A minibinder for the Mlp-like protein of Thalictrum thalictroides

The target is an Mlp-like protein from the plant Thalictrum thalictroides. The site is a patch of its surface where helices meet a strand and the loop that follows it.

Target sequence: MAAAESNKLDIATDVKCPPHKFYEMLKYTLHHLPLAFPETFKTTEILEGDGESVGTIRLWTYVLPGTTEVLSCKEKVEVIDDENMWIVCKVLEGDLLDQYQHFQIKIHVIPQNEGCSVKWTVEYGKCSEGISDPHHYLDLFVMNNNKLDAYIASKA

Starting binder, 89 residues: MSDKEEAATLERRISNEEEYYDDFRDSKKNGDLDRENAKNMAKFALKELRRIKKELKNSSFKDTPEGKKLYKRVKKLIKLWEKIYKKLN

The binder's first helix lies against target Y28, T29, H31, H32 and L35, with salt bridges to target E52 and K155. Its second helix covers target P34 and L35 and the strand residues T43 and E45.

Every structure and outcome here is computed rather than measured, with each effect judged by comparing predicted interfaces. Each step makes a swap in the template, meaning the best design so far.

1. Binder F24, in the first helix, rests against target L35, so what happens when F24→Y adds a hydroxyl to the ring? The design ranks lower, and F24 stays. The variant has no reliable pose to inspect, but a polar group is plausibly less welcome beside leucine than a plain hydrocarbon ring.

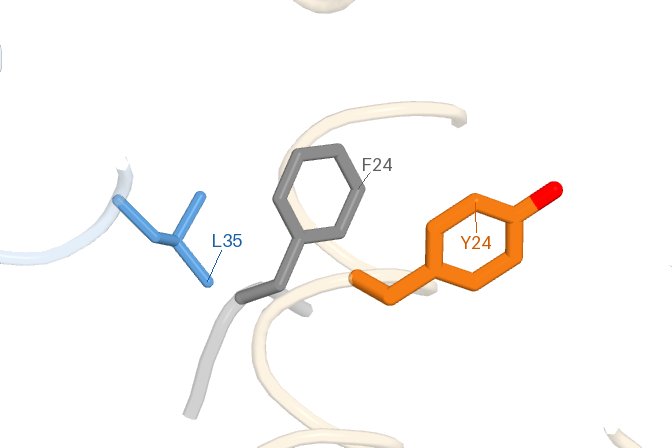
Binder F24→Y beside target L35, with the old side chain gray, the new one orange and the target blue. Each close-up shows one of several predicted models, with close polar atoms joined by dashes; some don't hold up in repeat predictions, and the text doesn't count them.

2. Binder L33 reaches the same target L35 from a loop; how does L33→M fare there? The modelled interface deteriorates, and the swap is dropped. The binder's placement becomes uncertain. Both side chains are hydrophobic, so the difference may lie in shape, with branched leucine easier to hold in place than flexible methionine.

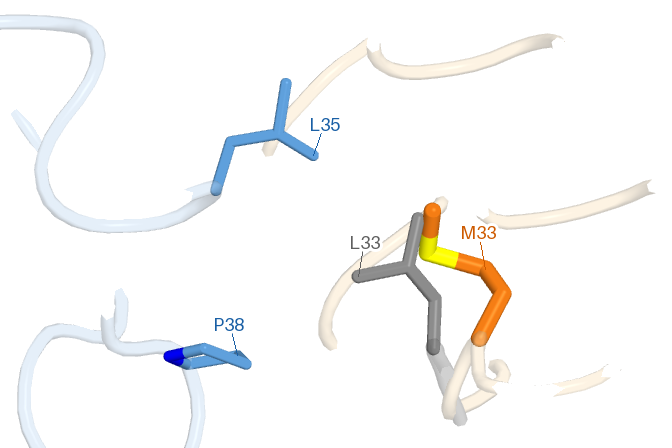
Binder L33→M, laid onto the earlier pose, with target L35 and P38.

3. What does D23→L do, given that this first-helix aspartate lies against target Y151 and K155, hydrogen-bonding to the tyrosine and forming a salt bridge with the lysine? It is predicted to impair binding, so D23 remains. No dependable pose emerges. Leucine is similar in outline but can make neither polar interaction, which is the likely cost.

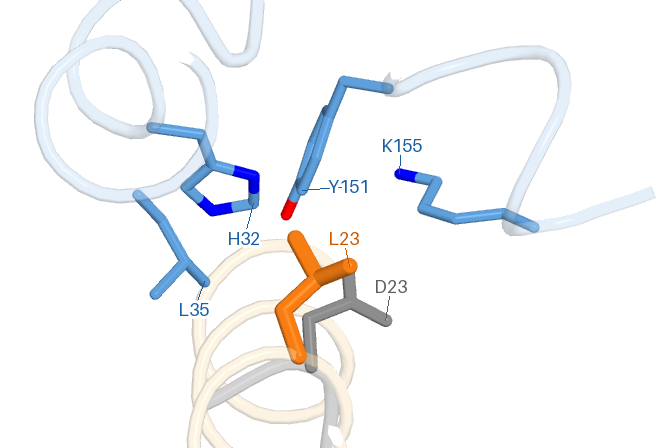
Binder D23→L, overlaid on the earlier pose, with target H32, L35, Y151 and K155.

4. One turn away, binder E19 also forms a salt bridge with target K155; what follows from E19→F? The design ranks far lower and is set aside. Its contacts cannot be read with confidence, but losing the charge pair and placing a bulky nonpolar ring at a polar spot could both contribute.

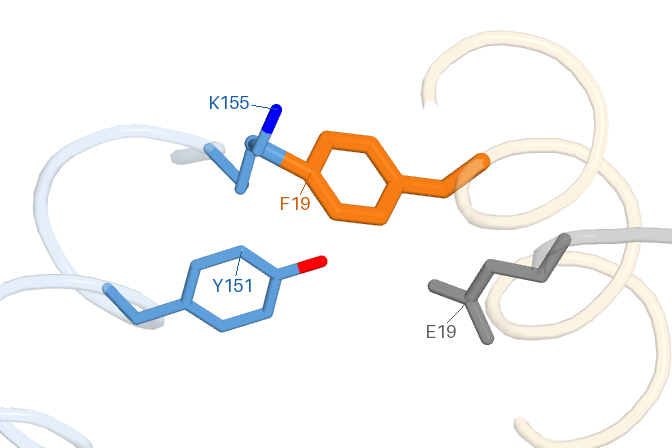
Binder E19→F with target Y151 and K155.

5. Binder R12, earlier in that helix, leans on target Y28 and pairs with the charge of target E52, so how does R12→Q compare? The modelled interface deteriorates sharply, and R12 is retained. The prediction settles on no clear arrangement. Glutamine is polar but shorter and neutral, suggesting that arginine's reach, its positive charge or both matter here.

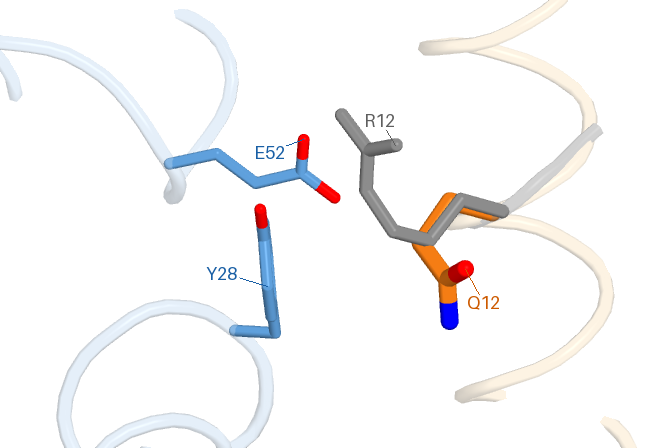
Binder R12→Q, placed on the earlier pose, with target Y28 and E52.

6. What about N16→T, at a first-helix position that sits against target T29? This ranks lower, leaving the template as it is. There is no trustworthy pose to explain why. Threonine branches close to the backbone, which tends to suit helices poorly, and its polar group does not extend as far as asparagine's.

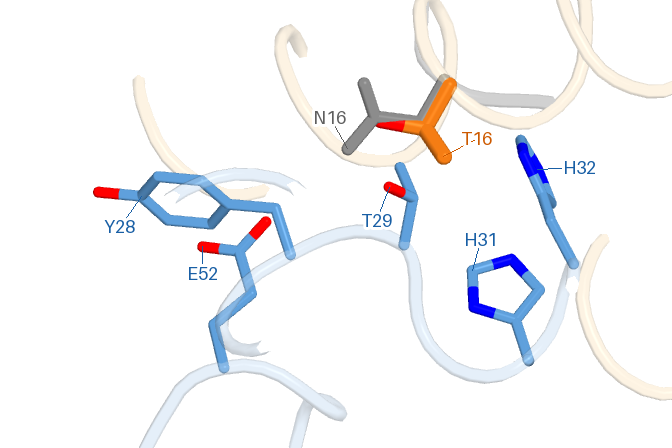
Binder N16→T, laid onto the earlier pose, with target Y28, T29, H31, H32 and E52.

7. Suppose binder E19, the salt-bridge partner of target K155, keeps its shape but becomes neutral through E19→Q: what then? The swap is predicted to impair binding and is not kept. Again the pose is unresolved. Since both glutamine and phenylalanine fall short here, the negative charge itself probably matters, and phenylalanine's larger penalty may reflect its bulk or lack of polarity.

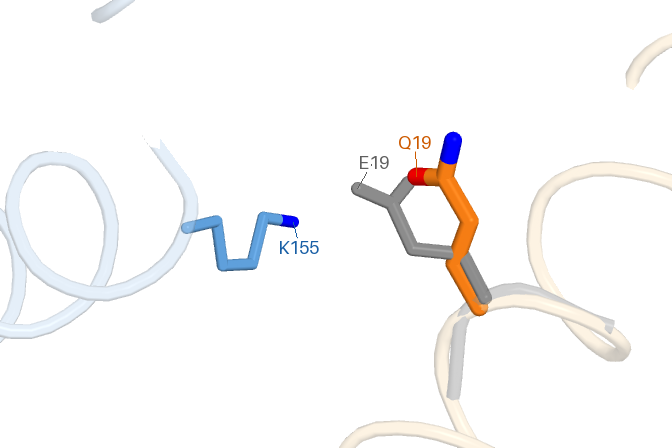
Binder E19→Q, overlaid on the earlier pose, with target K155.

8. Back where binder F24 meets target L35, what comes of introducing a charge with F24→E? The design ranks far lower, and phenylalanine stays. The variant cannot be placed reliably. A carboxylate is costly to remove from water and gains little from leucine, so this result and the milder loss with tyrosine both point to a preference for nonpolar surface.

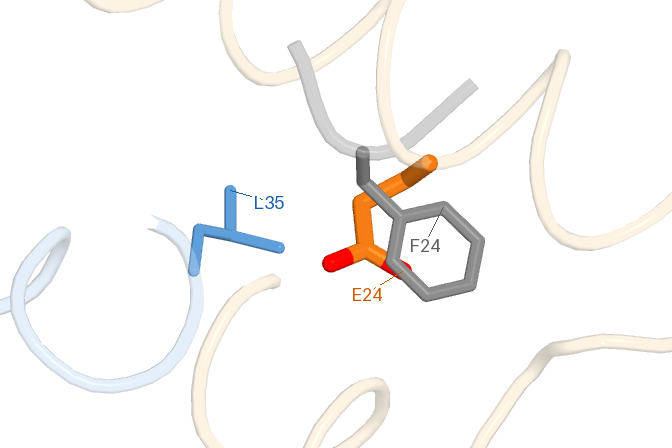
Binder F24→E with target L35.

9. In the second helix, binder F44 lies across the target strand at T43 and E45; how does F44→Y do among these polar neighbours? The modelled interface deteriorates, so F44 is kept. No convincing pose results. Perhaps the ring uses the nonpolar parts of those residues, leaving neither room nor a partner for a hydroxyl.

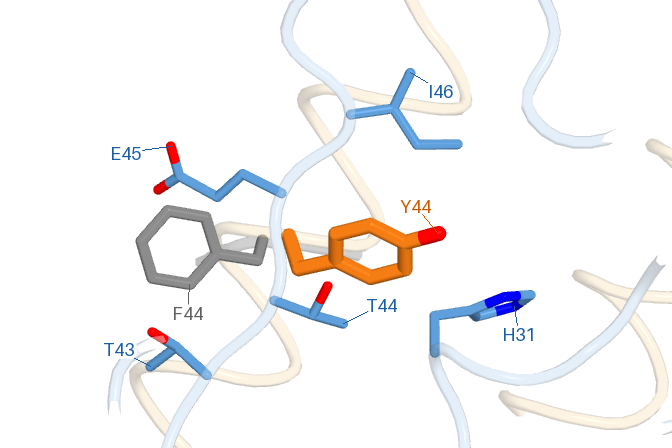
Binder F44→Y with target H31, T43, T44, E45 and I46.

10. A turn further along, binder E48 only grazes target I46, so what does E48→M change? The design ranks far higher and becomes the template. The pose shifts, and M48 settles against target Y28, H31, G51 and E52. A flexible nonpolar chain probably suits these rings and the loop backbone, whereas glutamate would bring like charge toward target E52. Elsewhere, binder R12 leaves target Y28 and E52 for a salt bridge with target E24, binder T9 touches and hydrogen-bonds to that same glutamate, and binder N16 leaves target T29. The gain may therefore reflect the whole rearrangement.

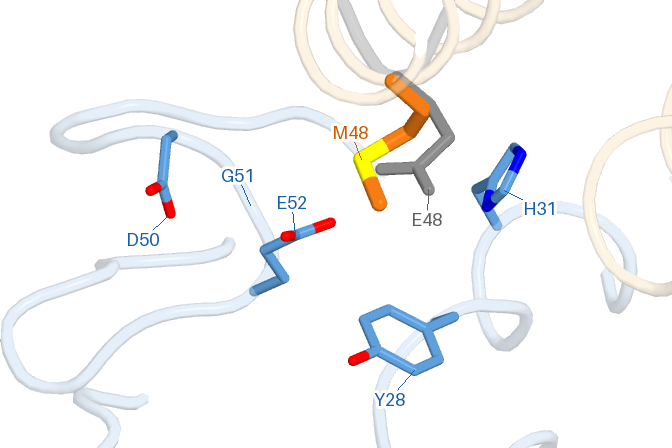
Binder E48→M, with the old binder laid onto the new pose, beside target Y28, H31, D50, G51 and E52.

11. Binder Y20, in the first helix, now hydrogen-bonds to the backbone of target H31 and covers target H32 and L35; what is the effect of Y20→S? It is predicted to impair binding severely, and Y20 stays. The complex has no well-defined pose. Serine keeps a hydroxyl, but probably cannot carry it as far as that backbone or replace the ring's packing.

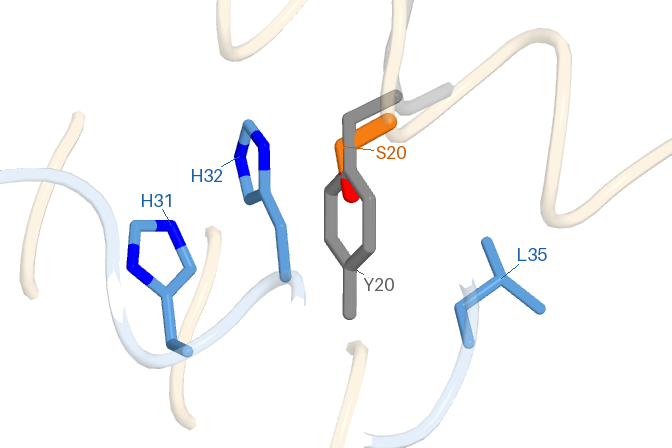
Binder Y20→S, placed on the earlier pose, with target H31, H32 and L35.

12. What of the opposite exchange, S27→Y, where a serine late in the first helix hardly reaches target L35? The design ranks far lower and is discarded. The tyrosine does pack against L35, while binder N40 gains contact with target E45 and binder F44 with target R58; binder T9 stops packing against target E24. These changes do not readily explain so large a drop.

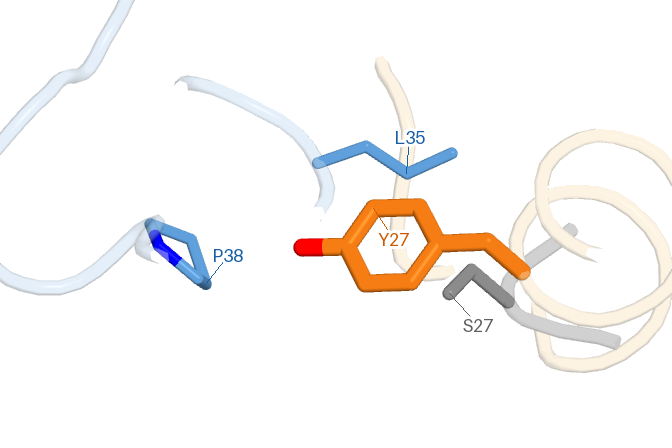
Binder S27→Y with target L35 and P38.

13. In the shifted pose, binder N16 rests against target K155, so what does N16→D bring? The modelled interface improves, and D16 joins M48 in the template. Aspartate keeps the packing and adds a salt bridge to the lysine, although binder T9 loses its hold on target E24. Because the two side chains are nearly the same shape, complementary charge is the likely benefit.

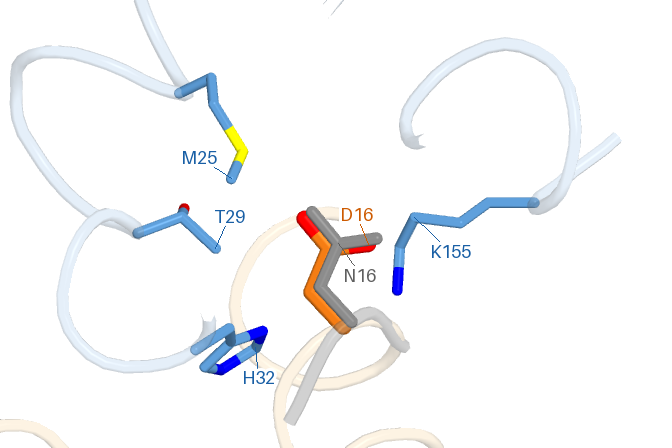
Binder N16→D with target M25, T29, H32 and K155.

14. Binder N37, in the second helix, hydrogen-bonds to the backbone of target K42; how does N37→F turn out? It ranks lower, and N37 remains. The ring lies against target P34 and L35, binder M41 loses contact with that proline, and binder Y20 gains packing against target H31. The swap seems to give up a backbone hydrogen bond for a surface that M41 already covers.

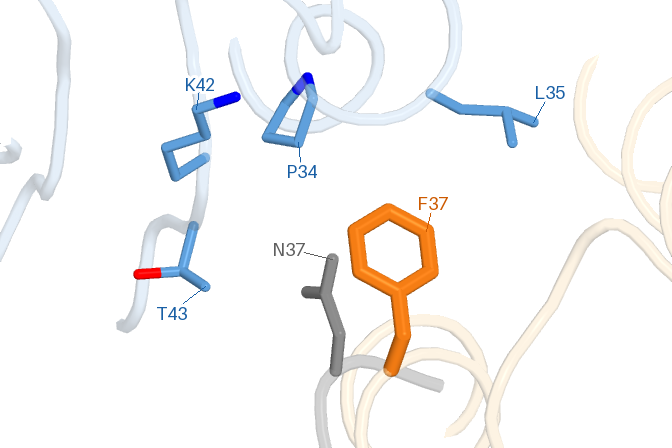
Binder N37→F with target P34, L35, K42 and T43.

15. With binder S27 still just brushing target L35, what happens when S27→A removes its hydroxyl? The ranking is essentially unchanged, and the template keeps serine. Alanine makes the same faint contact. The hydroxyl appears dispensable, and the contrast with tyrosine suggests that small size is what suits this position.

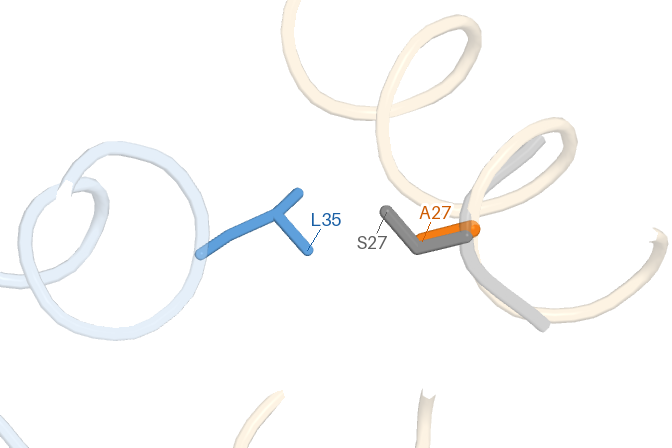
Binder S27→A with target L35.

16. Binder N40, in the second helix, only skims target T44 and E45, so what results from N40→R? The swap is predicted to improve binding and is carried forward. Arginine lies against target T43. No salt bridge appears, despite the nearby target E45, so the benefit may come from a longer side chain making fuller contact with the strand.

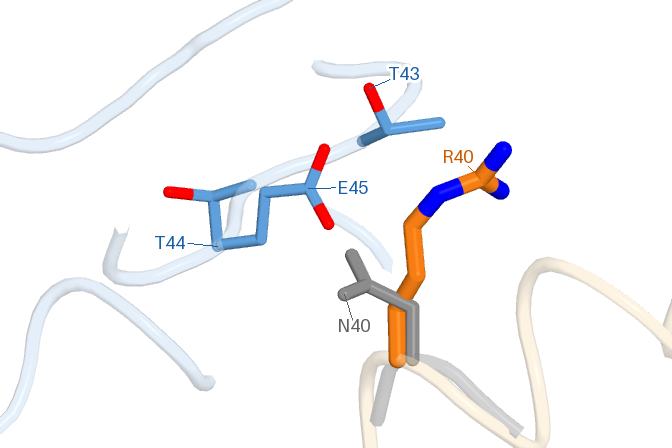
Binder N40→R with target T43, T44 and E45.

17. With R40 now a turn away and binder N37 still bonded to the backbone of target K42, how does N37→F fare in this template? The modelled interface deteriorates greatly, and asparagine stays. As before, the ring meets target P34 and L35, binder M41 loses the proline, and binder Y20 gains packing against target H31. This time binder E19 also loses its salt bridge to target K155, and binder M48 parts from target Y28. Those distant losses may account for the heavier penalty.

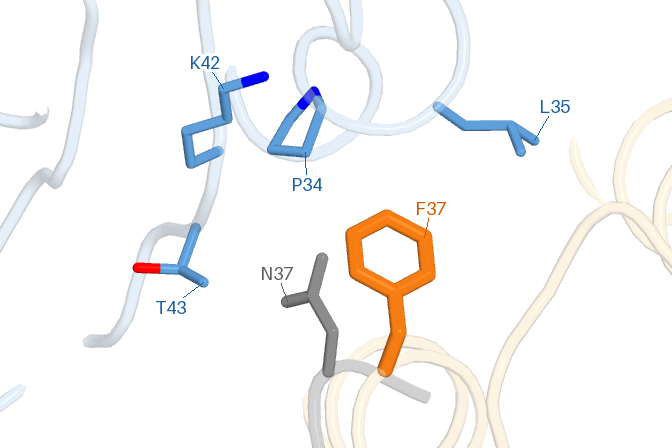
Binder N37→F in the template carrying R40, with target P34, L35, K42 and T43.

The best design carries E48→M, N16→D and N40→R. It ranks far higher than the starting binder, and its interface is predicted with confidence.

Final sequence: MSDKEEAATLERRISDEEEYYDDFRDSKKNGDLDRENAKRMAKFALKMLRRIKKELKNSSFKDTPEGKKLYKRVKKLIKLWEKIYKKLN

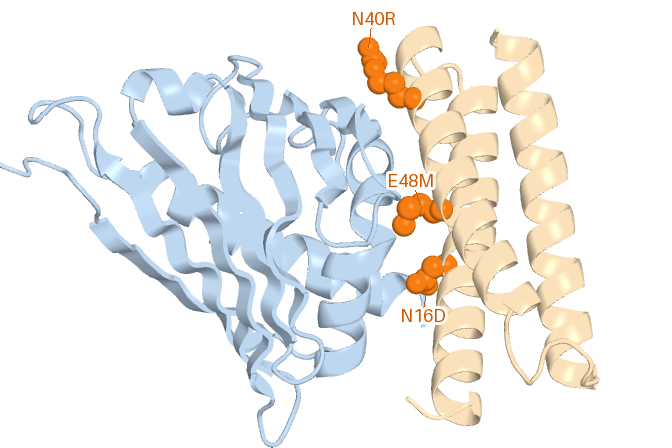
The whole final complex, with the target pale blue, the binder pale orange and the side chains that differ from the start shown as orange spheres.

What, then, does this target want from a binder? The predictions favor a largely nonpolar centre. Binder Y20 and M41 cover the target patch formed by H32, P34 and L35, binder F44 spans target H31 and the strand from T44 to I46, and binder M48, the source of the largest gain, lies against target Y28, H31 and G51. Hydrogen bonds to the target backbone, from binder Y20 to H31 and from binder N37 to K42, probably help align that centre, and the long side chain of binder R40 extends it to target T43.

Around the centre, the predictions favor matched charges. Acidic side chains suit binder positions 16 and 19, facing target K155; in the final model E19 holds the salt bridge while D16 simply packs against the lysine. Basic side chains suit the target's acidic edge, where binder R12 pairs with target E24, binder R13 with target E52, and binder R51 with target D50 and E52. The roles of binder R13, M41 and R51 rest on modelled contacts alone, since no swap tests them.

The predictions disfavor shrinking binder Y20 to serine or putting an aromatic ring at binder position 27 or 37, even though such rings make new contacts. In the starting pose, they also disfavor removing the charge of binder R12, E19 or D23, adding polarity to binder F24 or F44, and placing threonine at position 16 or methionine at position 33.